# Mutating a minibinder against a tRNA methyltransferase

The target is tRNA (guanine-N(7)-)-methyltransferase from Hyphomicrobiales.

Target sequence: MTELLPKLLLDLTRPITLREGRETCLEIGFGGGEHLIEAASQAPEIDFIGCEPFVNGVAKLLSKIDARGLTNISLHQGDAVQILDLLPNDSLTCVYLFYPDPWPKRRHRKRRFVSQENLTRLARVMKPNAQLRFASDIDDYAAWTLARIQACAAFRWKATLAEDWRLPWPNWTQTKYESKAIAAGRHPAYLTFIKQAD

Starting binder: MRERRFEEEEDELMRRLIEALENDEDEETIIRYLMALLAIAAESEFGDDVLDALAGFIIVGYFEGPEEYKEEFIELLKEELRRRR

Folding the sequences together gives this model.
Amino acid sequence: MTELLPKLLLDLTRPITLREGRETCLEIGFGGGEHLIEAASQAPEIDFIGCEPFVNGVAKLLSKIDARGLTNISLHQGDAVQILDLLPNDSLTCVYLFYPDPWPKRRHRKRRFVSQENLTRLARVMKPNAQLRFASDIDDYAAWTLARIQACAAFRWKATLAEDWRLPWPNWTQTKYESKAIAAGRHPAYLTFIKQAD
Amino acid sequence: MRERRFEEEEDELMRRLIEALENDEDEETIIRYLMALLAIAAESEFGDDVLDALAGFIIVGYFEGPEEYKEEFIELLKEELRRRR
Repeated sequence: MTELLPKLLLDLTRPITLREGRETCLEIGFGGGEHLIEAASQAPEIDFIGCEPFVNGVAKLLSKIDARGLTNISLHQGDAVQILDLLPNDSLTCVYLFYPDPWPKRRHRKRRFVSQENLTRLARVMKPNAQLRFASDIDDYAAWTLARIQACAAFRWKATLAEDWRLPWPNWTQTKYESKAIAAGRHPAYLTFIKQAD
Repeated sequence: MRERRFEEEEDELMRRLIEALENDEDEETIIRYLMALLAIAAESEFGDDVLDALAGFIIVGYFEGPEEYKEEFIELLKEELRRRR
């Protein structure tokens, strides 16, 4: 596993080069890799970048990549901001932000990934019409996220009916975290935001 | 700079949402008004916490919250309409 990691790691000493003619998607905080591995397996023509600061999560994903023989995943063990600063403008077609740390105490809300600075970073790297997909089982964070992103002119919430945020995306993989949340009686919100042109 | 027409459109949308909530109109109608109001919120000069309250009502309050939460939201919208005159 540790020998596989250096082969998959992105080189942060220079701007990130993406494969021409292919879509690229980013998962921020992929945890144990349950979503990332399935997304990459189902779409071998798409390249995926995964960011995860915790070594246990990276190790779990590496095991899954090896078991399935996937070649369309690149990794960063660390903060997603480091990758966002190095990605080209208008390069991503989808960004996944699933179950980020909610920081429920008011004094800690500045630790939430959804911030003005990070939304600006996302807007730079996301193509027009790209999707930012957010999931949370913490109602306060989902509402806070909706309000903050909707106030940002670069994004528009894609919703028409309640099912558009009460049900997950097609071909959704329920993670262990999500299964526990639902078993505990929480109802996840699934938010889709569209990167606006200009 | 915002034109007077946009402020009148925002106010009318808030009035229609209040009416729909007070009349217990169907969920699809309520959601349509909520979405329309939220869609213009980024360019609006709403009072403090109106956007947060709207998002909270969408995620939690109307669909899974107690009846008093709906009543509090209606009053918030009415206060905002009064403030904007």

All structures and effects described here come from a prediction model, not from measurement, and real binding may differ.

## Ile31Val, Ile59Gln and Phe63Ser

In the starting binder, our baseline, Ile31 contacts the target's Leu161 and Ala162, Ile59 its Ala142, Ala143 and Leu146, and Phe63 its Trp165. What happens when the first and last shrink and position 59 turns polar?

Predicted binding is greatly reduced, and the model cannot place the binder reliably. The loss of hydrophobic surface is a likely cause, though no single mutation can be blamed.

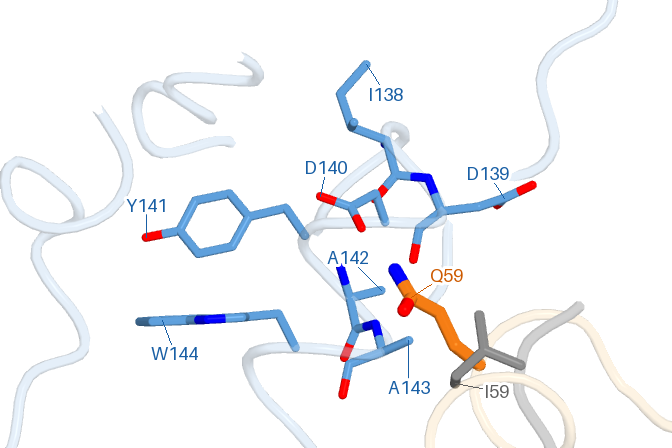
Ile59Gln overlaid on the baseline pose near target Ala142 and Ala143, with the old side chain gray, the new one orange and target residues blue. The close-ups each come from a single predicted structure, whose polar contacts are dashed; the description keeps to bonds found in a majority of the models.

## Ala39Val and Ile58Phe

Binder Ala39 grazes target Gln150, while Ile58 rests against target Leu146, Trp157 and Trp165. Do larger hydrophobic side chains help?

The design is less likely to bind, by the model. Phe58 keeps those partners and adds a hydrogen bond involving the backbone with Trp165, while Val39 stays marginal. Binder Leu38, however, loses its hydrogen bond to Gln150 and its contact with Trp157, suggesting that the added bulk disturbs the fit nearby.

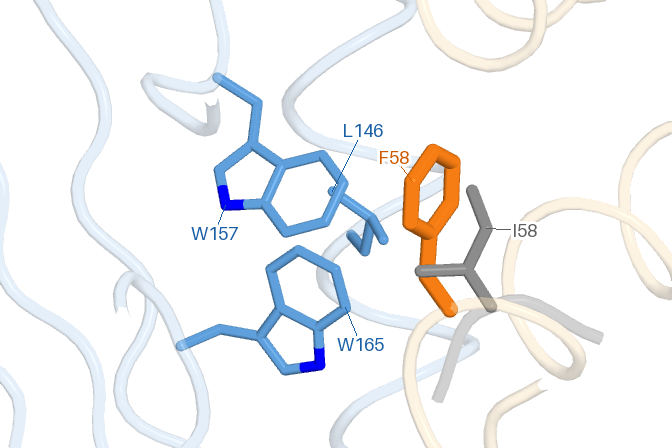
Ile58Phe with target Leu146, Trp157 and Trp165.

## Ala42Lys, Asp52Asn and Ala55Arg

Binder Ala42 touches target Ala151, Asp52 forms a salt bridge with target Arg148, and Ala55 sits against target Ala143, Leu146 and Ala147. Can this face accept more positive charge?

The change is predicted to be severely damaging, with no dependable binding arrangement. Asparagine cannot form the salt bridge, and arginine probably crowds a nonpolar spot suited to a methyl group.

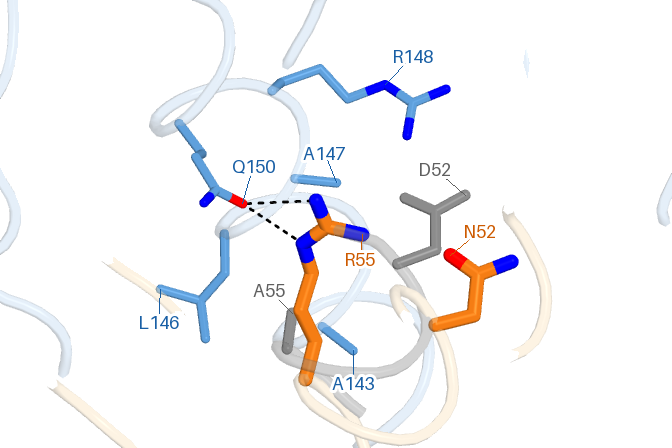
Ala55Arg and Asp52Asn with target Ala143, Leu146, Ala147 and Arg148.

## Ile31Tyr and Phe63Tyr

Binder Ile31 lies against target Leu161 and Ala162, and Phe63 against target Trp165. How does tyrosine fare at both positions?

Predicted binding is essentially unchanged, so the baseline stays. Tyr31 keeps the old contacts and hydrogen-bonds to Trp165, which binder Ile59 now reaches too, but Tyr63 has no lasting partner. Gains and losses may cancel.

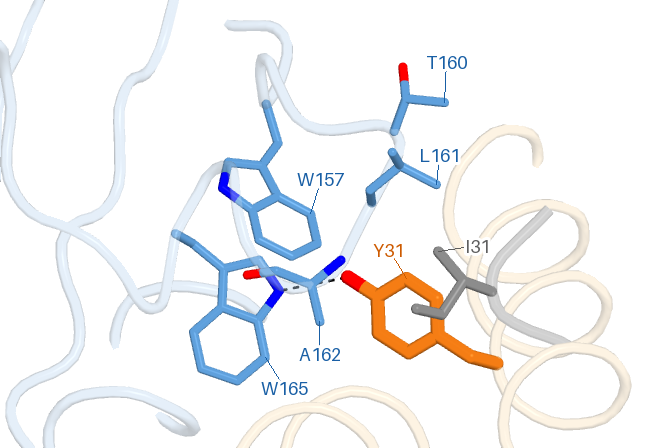
Ile31Tyr with target Leu161, Ala162 and Trp165.

## Val60Ile and Phe63Met

Binder Val60 contacts target Asp139. What if it grows slightly while Phe63, beside target Trp165, gives up its ring?

The pair is predicted to be tolerated, with no gain, and is not kept. Ile60 still meets Asp139, and Met63 only brushes target Arg166. The ring's contact with Trp165 seems dispensable.

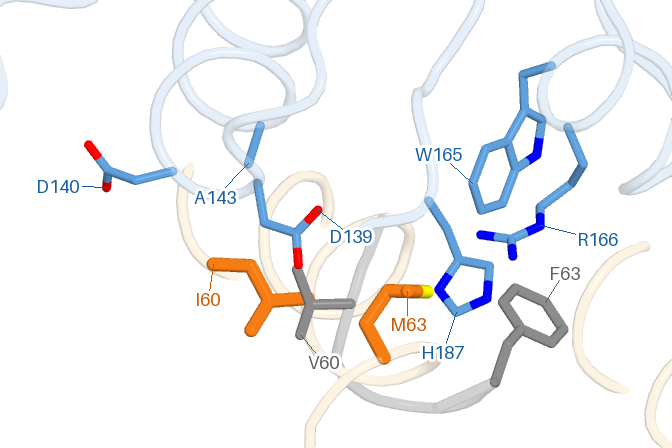
Val60Ile and Phe63Met with target Asp139, Trp165 and Arg166.

## Glu28His and Leu51Trp

Binder Glu28 has no consistent partner, and Leu51 touches target Ala147. Is a large aromatic ring useful here?

These mutations are expected to reduce affinity sharply, and the binder's position becomes uncertain. Tryptophan may be too bulky against the target helix, although its effect is not separated from the histidine's.

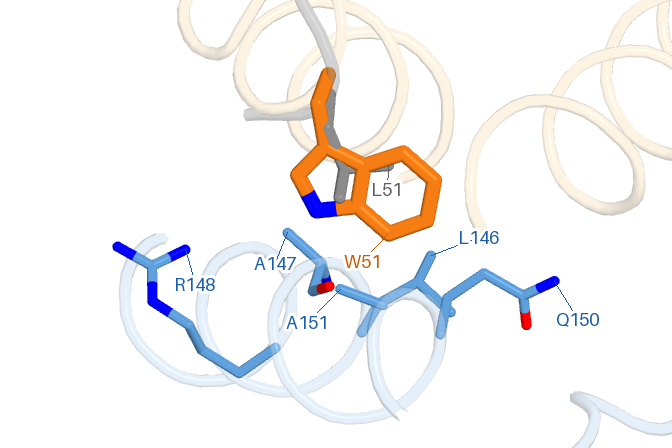
Leu51Trp overlaid on the baseline pose near target Ala147, Arg148 and Ala151.

## Glu27Leu, Glu28Leu and Ala42Gly

Binder Glu27 skims target Ala162, Glu28 makes no regular contact, and Ala42 meets target Ala151. What comes of two leucines and a glycine?

By the model, binding becomes far less likely, and no trustworthy complex emerges. Glycine removes a contacting methyl group and tends to destabilize helices, while the leucines may leave hydrophobic surface exposed.

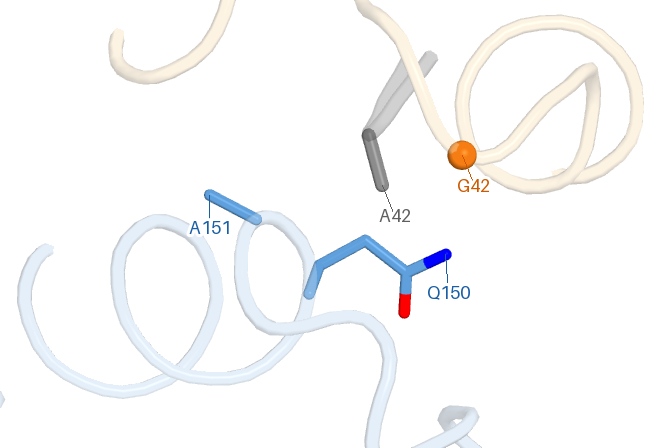
Ala42Gly overlaid on the baseline pose near target Gln150 and Ala151.

## Glu28Asp, Ala39Ile and Ile59Val

Binder Glu28 lacks a stable partner, Ala39 grazes target Gln150, and Ile59 covers target Ala142, Ala143 and Leu146. Do mutations that preserve charge and polarity matter?

Predicted binding drops steeply, and the model finds no convincing placement. Valine may cover the patch less well than isoleucine, and all three new residues favor helices less than those they replace.

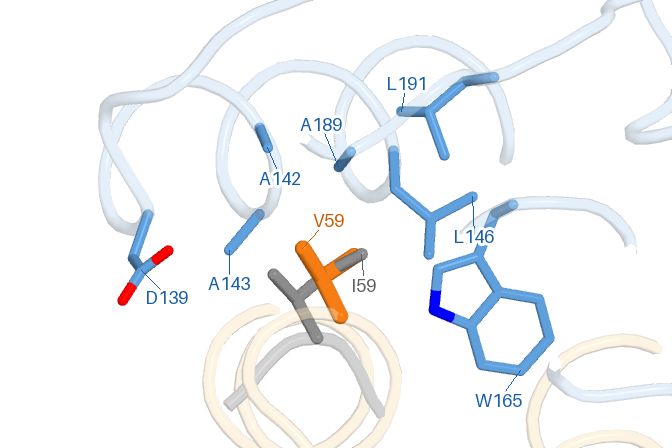
Ile59Val with target Ala142, Ala143 and Leu146.

## Leu51Ile and Ala55Lys

Binder Leu51 and Ala55 both touch target Ala147, and Ala55 also meets target Ala143 and Leu146. How do isoleucine and lysine suit this surface?

The design is much less likely to bind, by the model, and has no reliable pose. Like arginine earlier, lysine at 55 probably brings too much length and charge between closely spaced helices, though Ile51 may contribute.

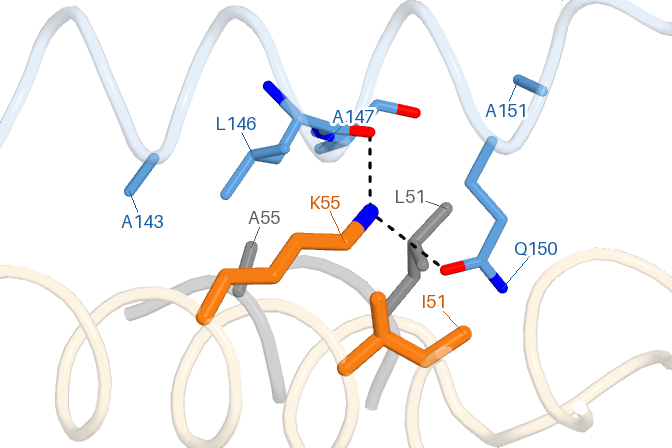
Ala55Lys and Leu51Ile with target Ala143, Leu146 and Ala147.

## Glu27Met, Glu28His and Val60Leu

Binder Glu27 lightly touches target Ala162, Glu28 has no settled contact, and Val60 rests on target Asp139. What follows from removing both acids and enlarging position 60?

Predicted binding is reduced. Neither Met27 nor His28 engages the target, and Leu60 retains Asp139. Binder Met35 gains target Thr160 while Ile31 loses Ala162, but these small changes do not clearly explain the decline.

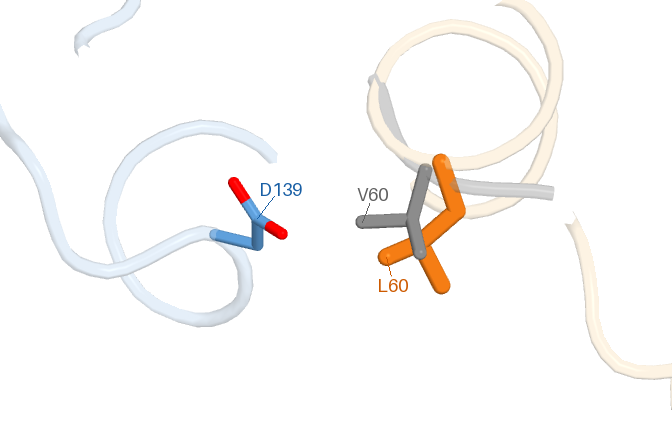
Val60Leu with target Asp139.

## Met35Ile, Gly56Ser and Ile58Leu

Binder Met35 contacts target Trp157 and Ala159, Gly56 skims target Ala143, and Ile58 touches target Leu146, Trp157 and Trp165. What does reshaping these side chains do?

The combination is expected to enhance affinity and becomes the baseline. Ile35 keeps its partners and adds target Thr160, Leu161 and Trp165. Leu58 holds both tryptophans but leaves Leu146, and Ser56 remains marginal. Binder Ile59 gains Trp165, and Ala42 forms a backbone-to-backbone hydrogen bond with target Gln150, although it and Leu38 lose some nonpolar contacts. A better fit around the tryptophans is plausible, but the credit belongs to the group.

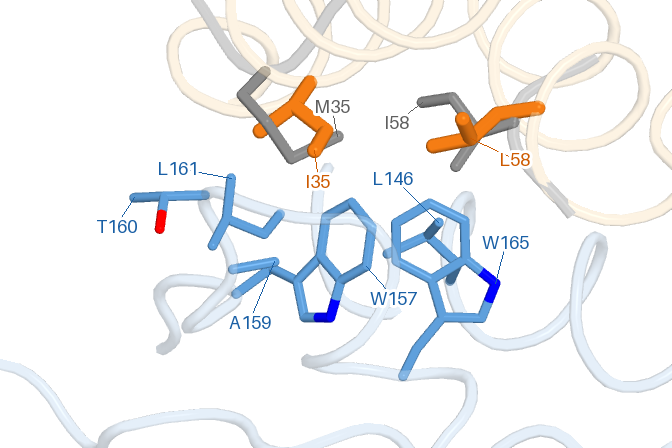
Met35Ile and Ile58Leu with target Trp157, Ala159, Thr160, Leu161 and Trp165.

## Ala39Tyr, Leu51Tyr and Ile59Met

Binder Ala39 grazes target Gln150, Leu51 now touches target Ala147 and Ala151, and Ile59 spans target Ala142, Ala143, Leu146 and Trp165. Does longer reach pay off?

The mutations are predicted to be highly damaging. Tyr39 reaches target Arg156 and Met59 extends to target Trp157 and Leu191, but Tyr51 only brushes Ala147. The binder shifts, and its Leu38 and Ala42 both lose their hydrogen bonds to Gln150. New contacts apparently cannot make up for the disturbed seating.

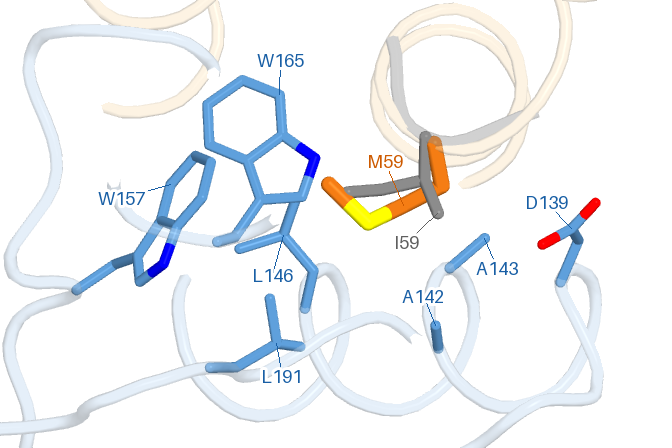
Ile59Met with target Leu146, Trp157, Trp165 and Leu191.

## Ile31Asp, Leu38Val and Asp52Ala

Binder Ile31 now rests on target Trp165, Leu38 touches target Trp157 and hydrogen-bonds to Gln150, and Asp52 pairs with target Arg148. What if position 31 gains an acid, 52 loses one and 38 shrinks?

Predicted binding is much reduced. Val38 keeps its contacts and adds target Leu146, but Asp31 leaves Trp165, the salt bridge disappears, and binder Ala42 loses its bond to Gln150. These losses probably outweigh the gain.

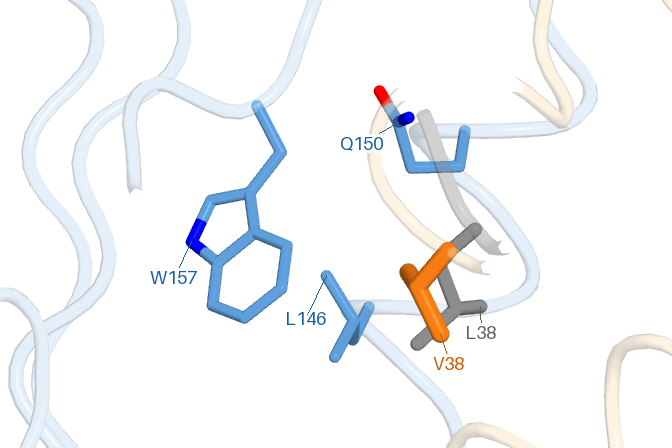
Leu38Val with target Leu146, Gln150 and Trp157.

## Ala42Lys, Leu51Thr and Asp52Ala

Binder Ala42 hydrogen-bonds to target Gln150 and touches Ala153, Leu51 meets target Ala147 and Ala151, and Asp52 bridges to target Arg148. How does lengthening the first and shortening the others work out?

This is expected to reduce affinity. Lys42 lies along target Gln150, Cys152 and Ala153 and hydrogen-bonds to the Phe155 backbone, but Thr51 loses contact and the salt bridge is gone, which likely costs more. Since lysine can fit at 42, Arg55 looks more suspect in the earlier design containing both.

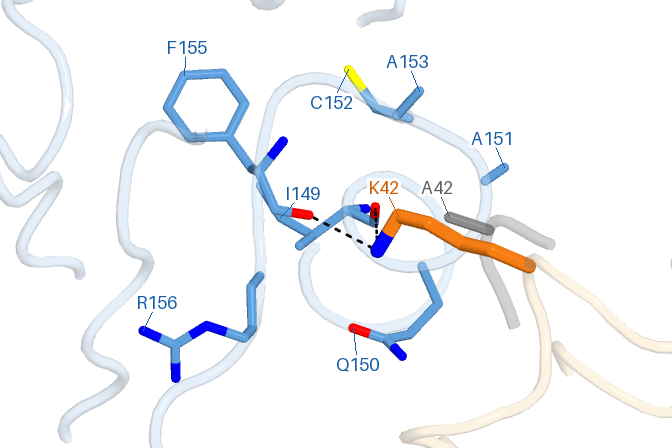
Ala42Lys with target Gln150, Cys152, Ala153 and Phe155.

## Ile31Glu, Leu38Phe and Leu58Ala

Binder Ile31 touches target Trp165, Leu38 touches target Trp157 and bonds to Gln150, and Leu58 contacts both tryptophans. Can a ring at 38 balance an acid at 31 and a smaller residue at 58?

The model rates binding far less likely and cannot settle the binder in place. Glutamate and alanine probably strip hydrophobic cover from the tryptophans, and phenylalanine may crowd the site.

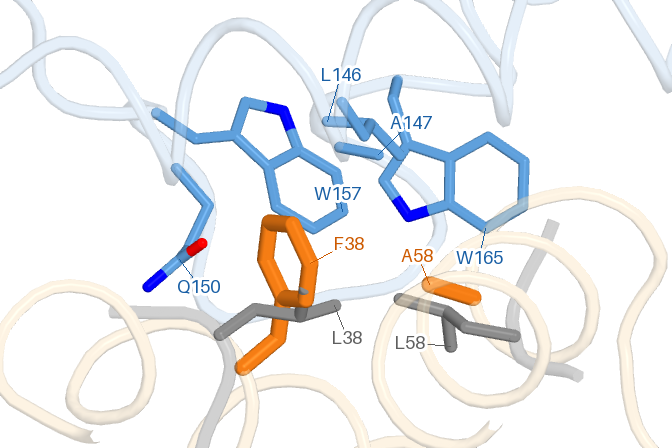
Leu38Phe and Leu58Ala with target Gln150, Trp157 and Trp165.

## Val60Lys and Phe63Tyr

Binder Val60 contacts target Asp139, and Phe63 now only skims target Arg166. What do a positive charge and a hydroxyl group bring?

The pair is predicted to be advantageous and becomes the baseline. Lys60 lies against target Asp139 and Asp140, forming a salt bridge with the latter, while Tyr63 just grazes target Trp165. Charge pairing, which neither isoleucine nor leucine could offer at 60, is the likeliest reason, though lysine is not tested alone.

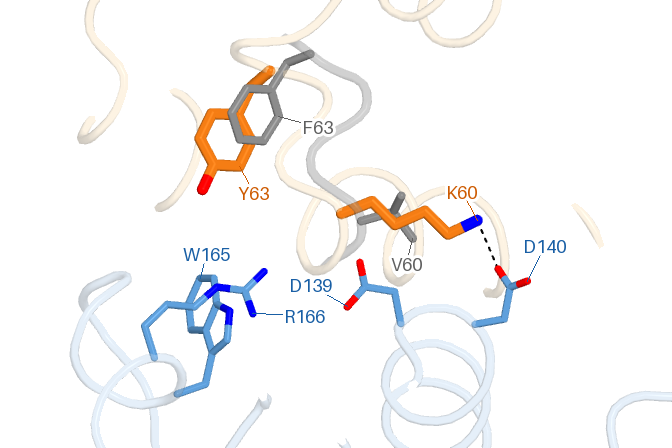
Val60Lys and Phe63Tyr with target Asp139, Asp140, Trp165 and Arg166.

## Phe6Val, Asp26Pro and Ile31Tyr

Binder Phe6 and Asp26 sit in loops without regular target contacts, and Ile31 touches target Trp165. How does tyrosine at 31 fare alongside two loop mutations?

Predicted binding is reduced. Val6 and Pro26 stay off the target, and Tyr31 contacts target Ala162 instead of Trp165, without its earlier hydrogen bond. Binder Tyr62 and Tyr63 gain target Arg166 and His187, respectively. Leaving Trp165 may be the cost, or the loop mutations may affect the binder's fold.

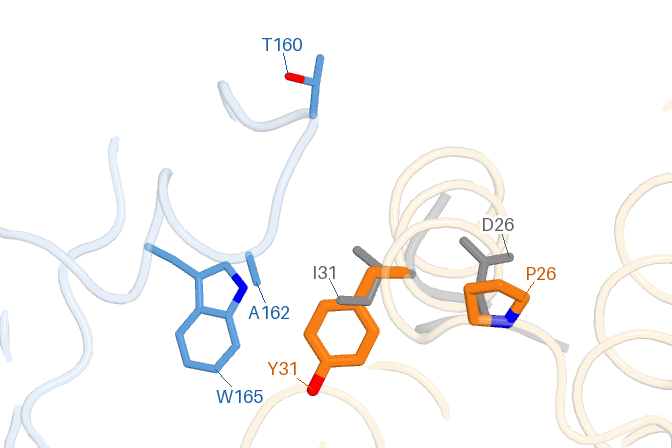
Ile31Tyr and Asp26Pro with target Thr160, Ala162 and Trp165.

## The resulting binder

The best design carries Met35Ile, Gly56Ser, Ile58Leu, Val60Lys and Phe63Tyr. By the model, it is far more likely to bind than the starting binder, and its interface is confidently predicted.

Final sequence: MRERRFEEEEDELMRRLIEALENDEDEETIIRYLIALLAIAAESEFGDDVLDALASFLIKGYYEGPEEYKEEFIELLKEELRRRR

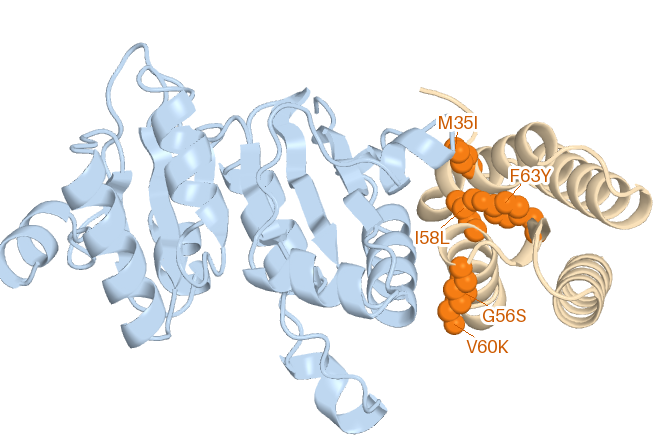
The final complex, with the target pale blue, the binder pale orange and side chains that differ from the start as orange spheres.

## What this target wants

The predictions favor medium-sized aliphatic side chains around target Trp157 and Trp165, supplied by binder Ile31, Ile35, Leu58 and Ile59. Along the target helix from Ala143 to Ala151, they favor a small residue at binder position 55, flanked by Leu51 and Ile59.

Polar contacts frame this hydrophobic center. The favored binder has an acid at 52 for target Arg148, a lysine at 60 for target Asp140, and backbone hydrogen bonds from Leu38 and Ala42 to target Gln150. Binder position 63 appears more forgiving.

Because the mutations come in groups, the cautions are inferences. The predictions argue against long charged residues at binder position 55, acids at 31, added bulk at 39 or 51, alanine or phenylalanine at 58, and replacing Asp52 or Ile59. They give little reward for extra contacts that come at the expense of the existing fit.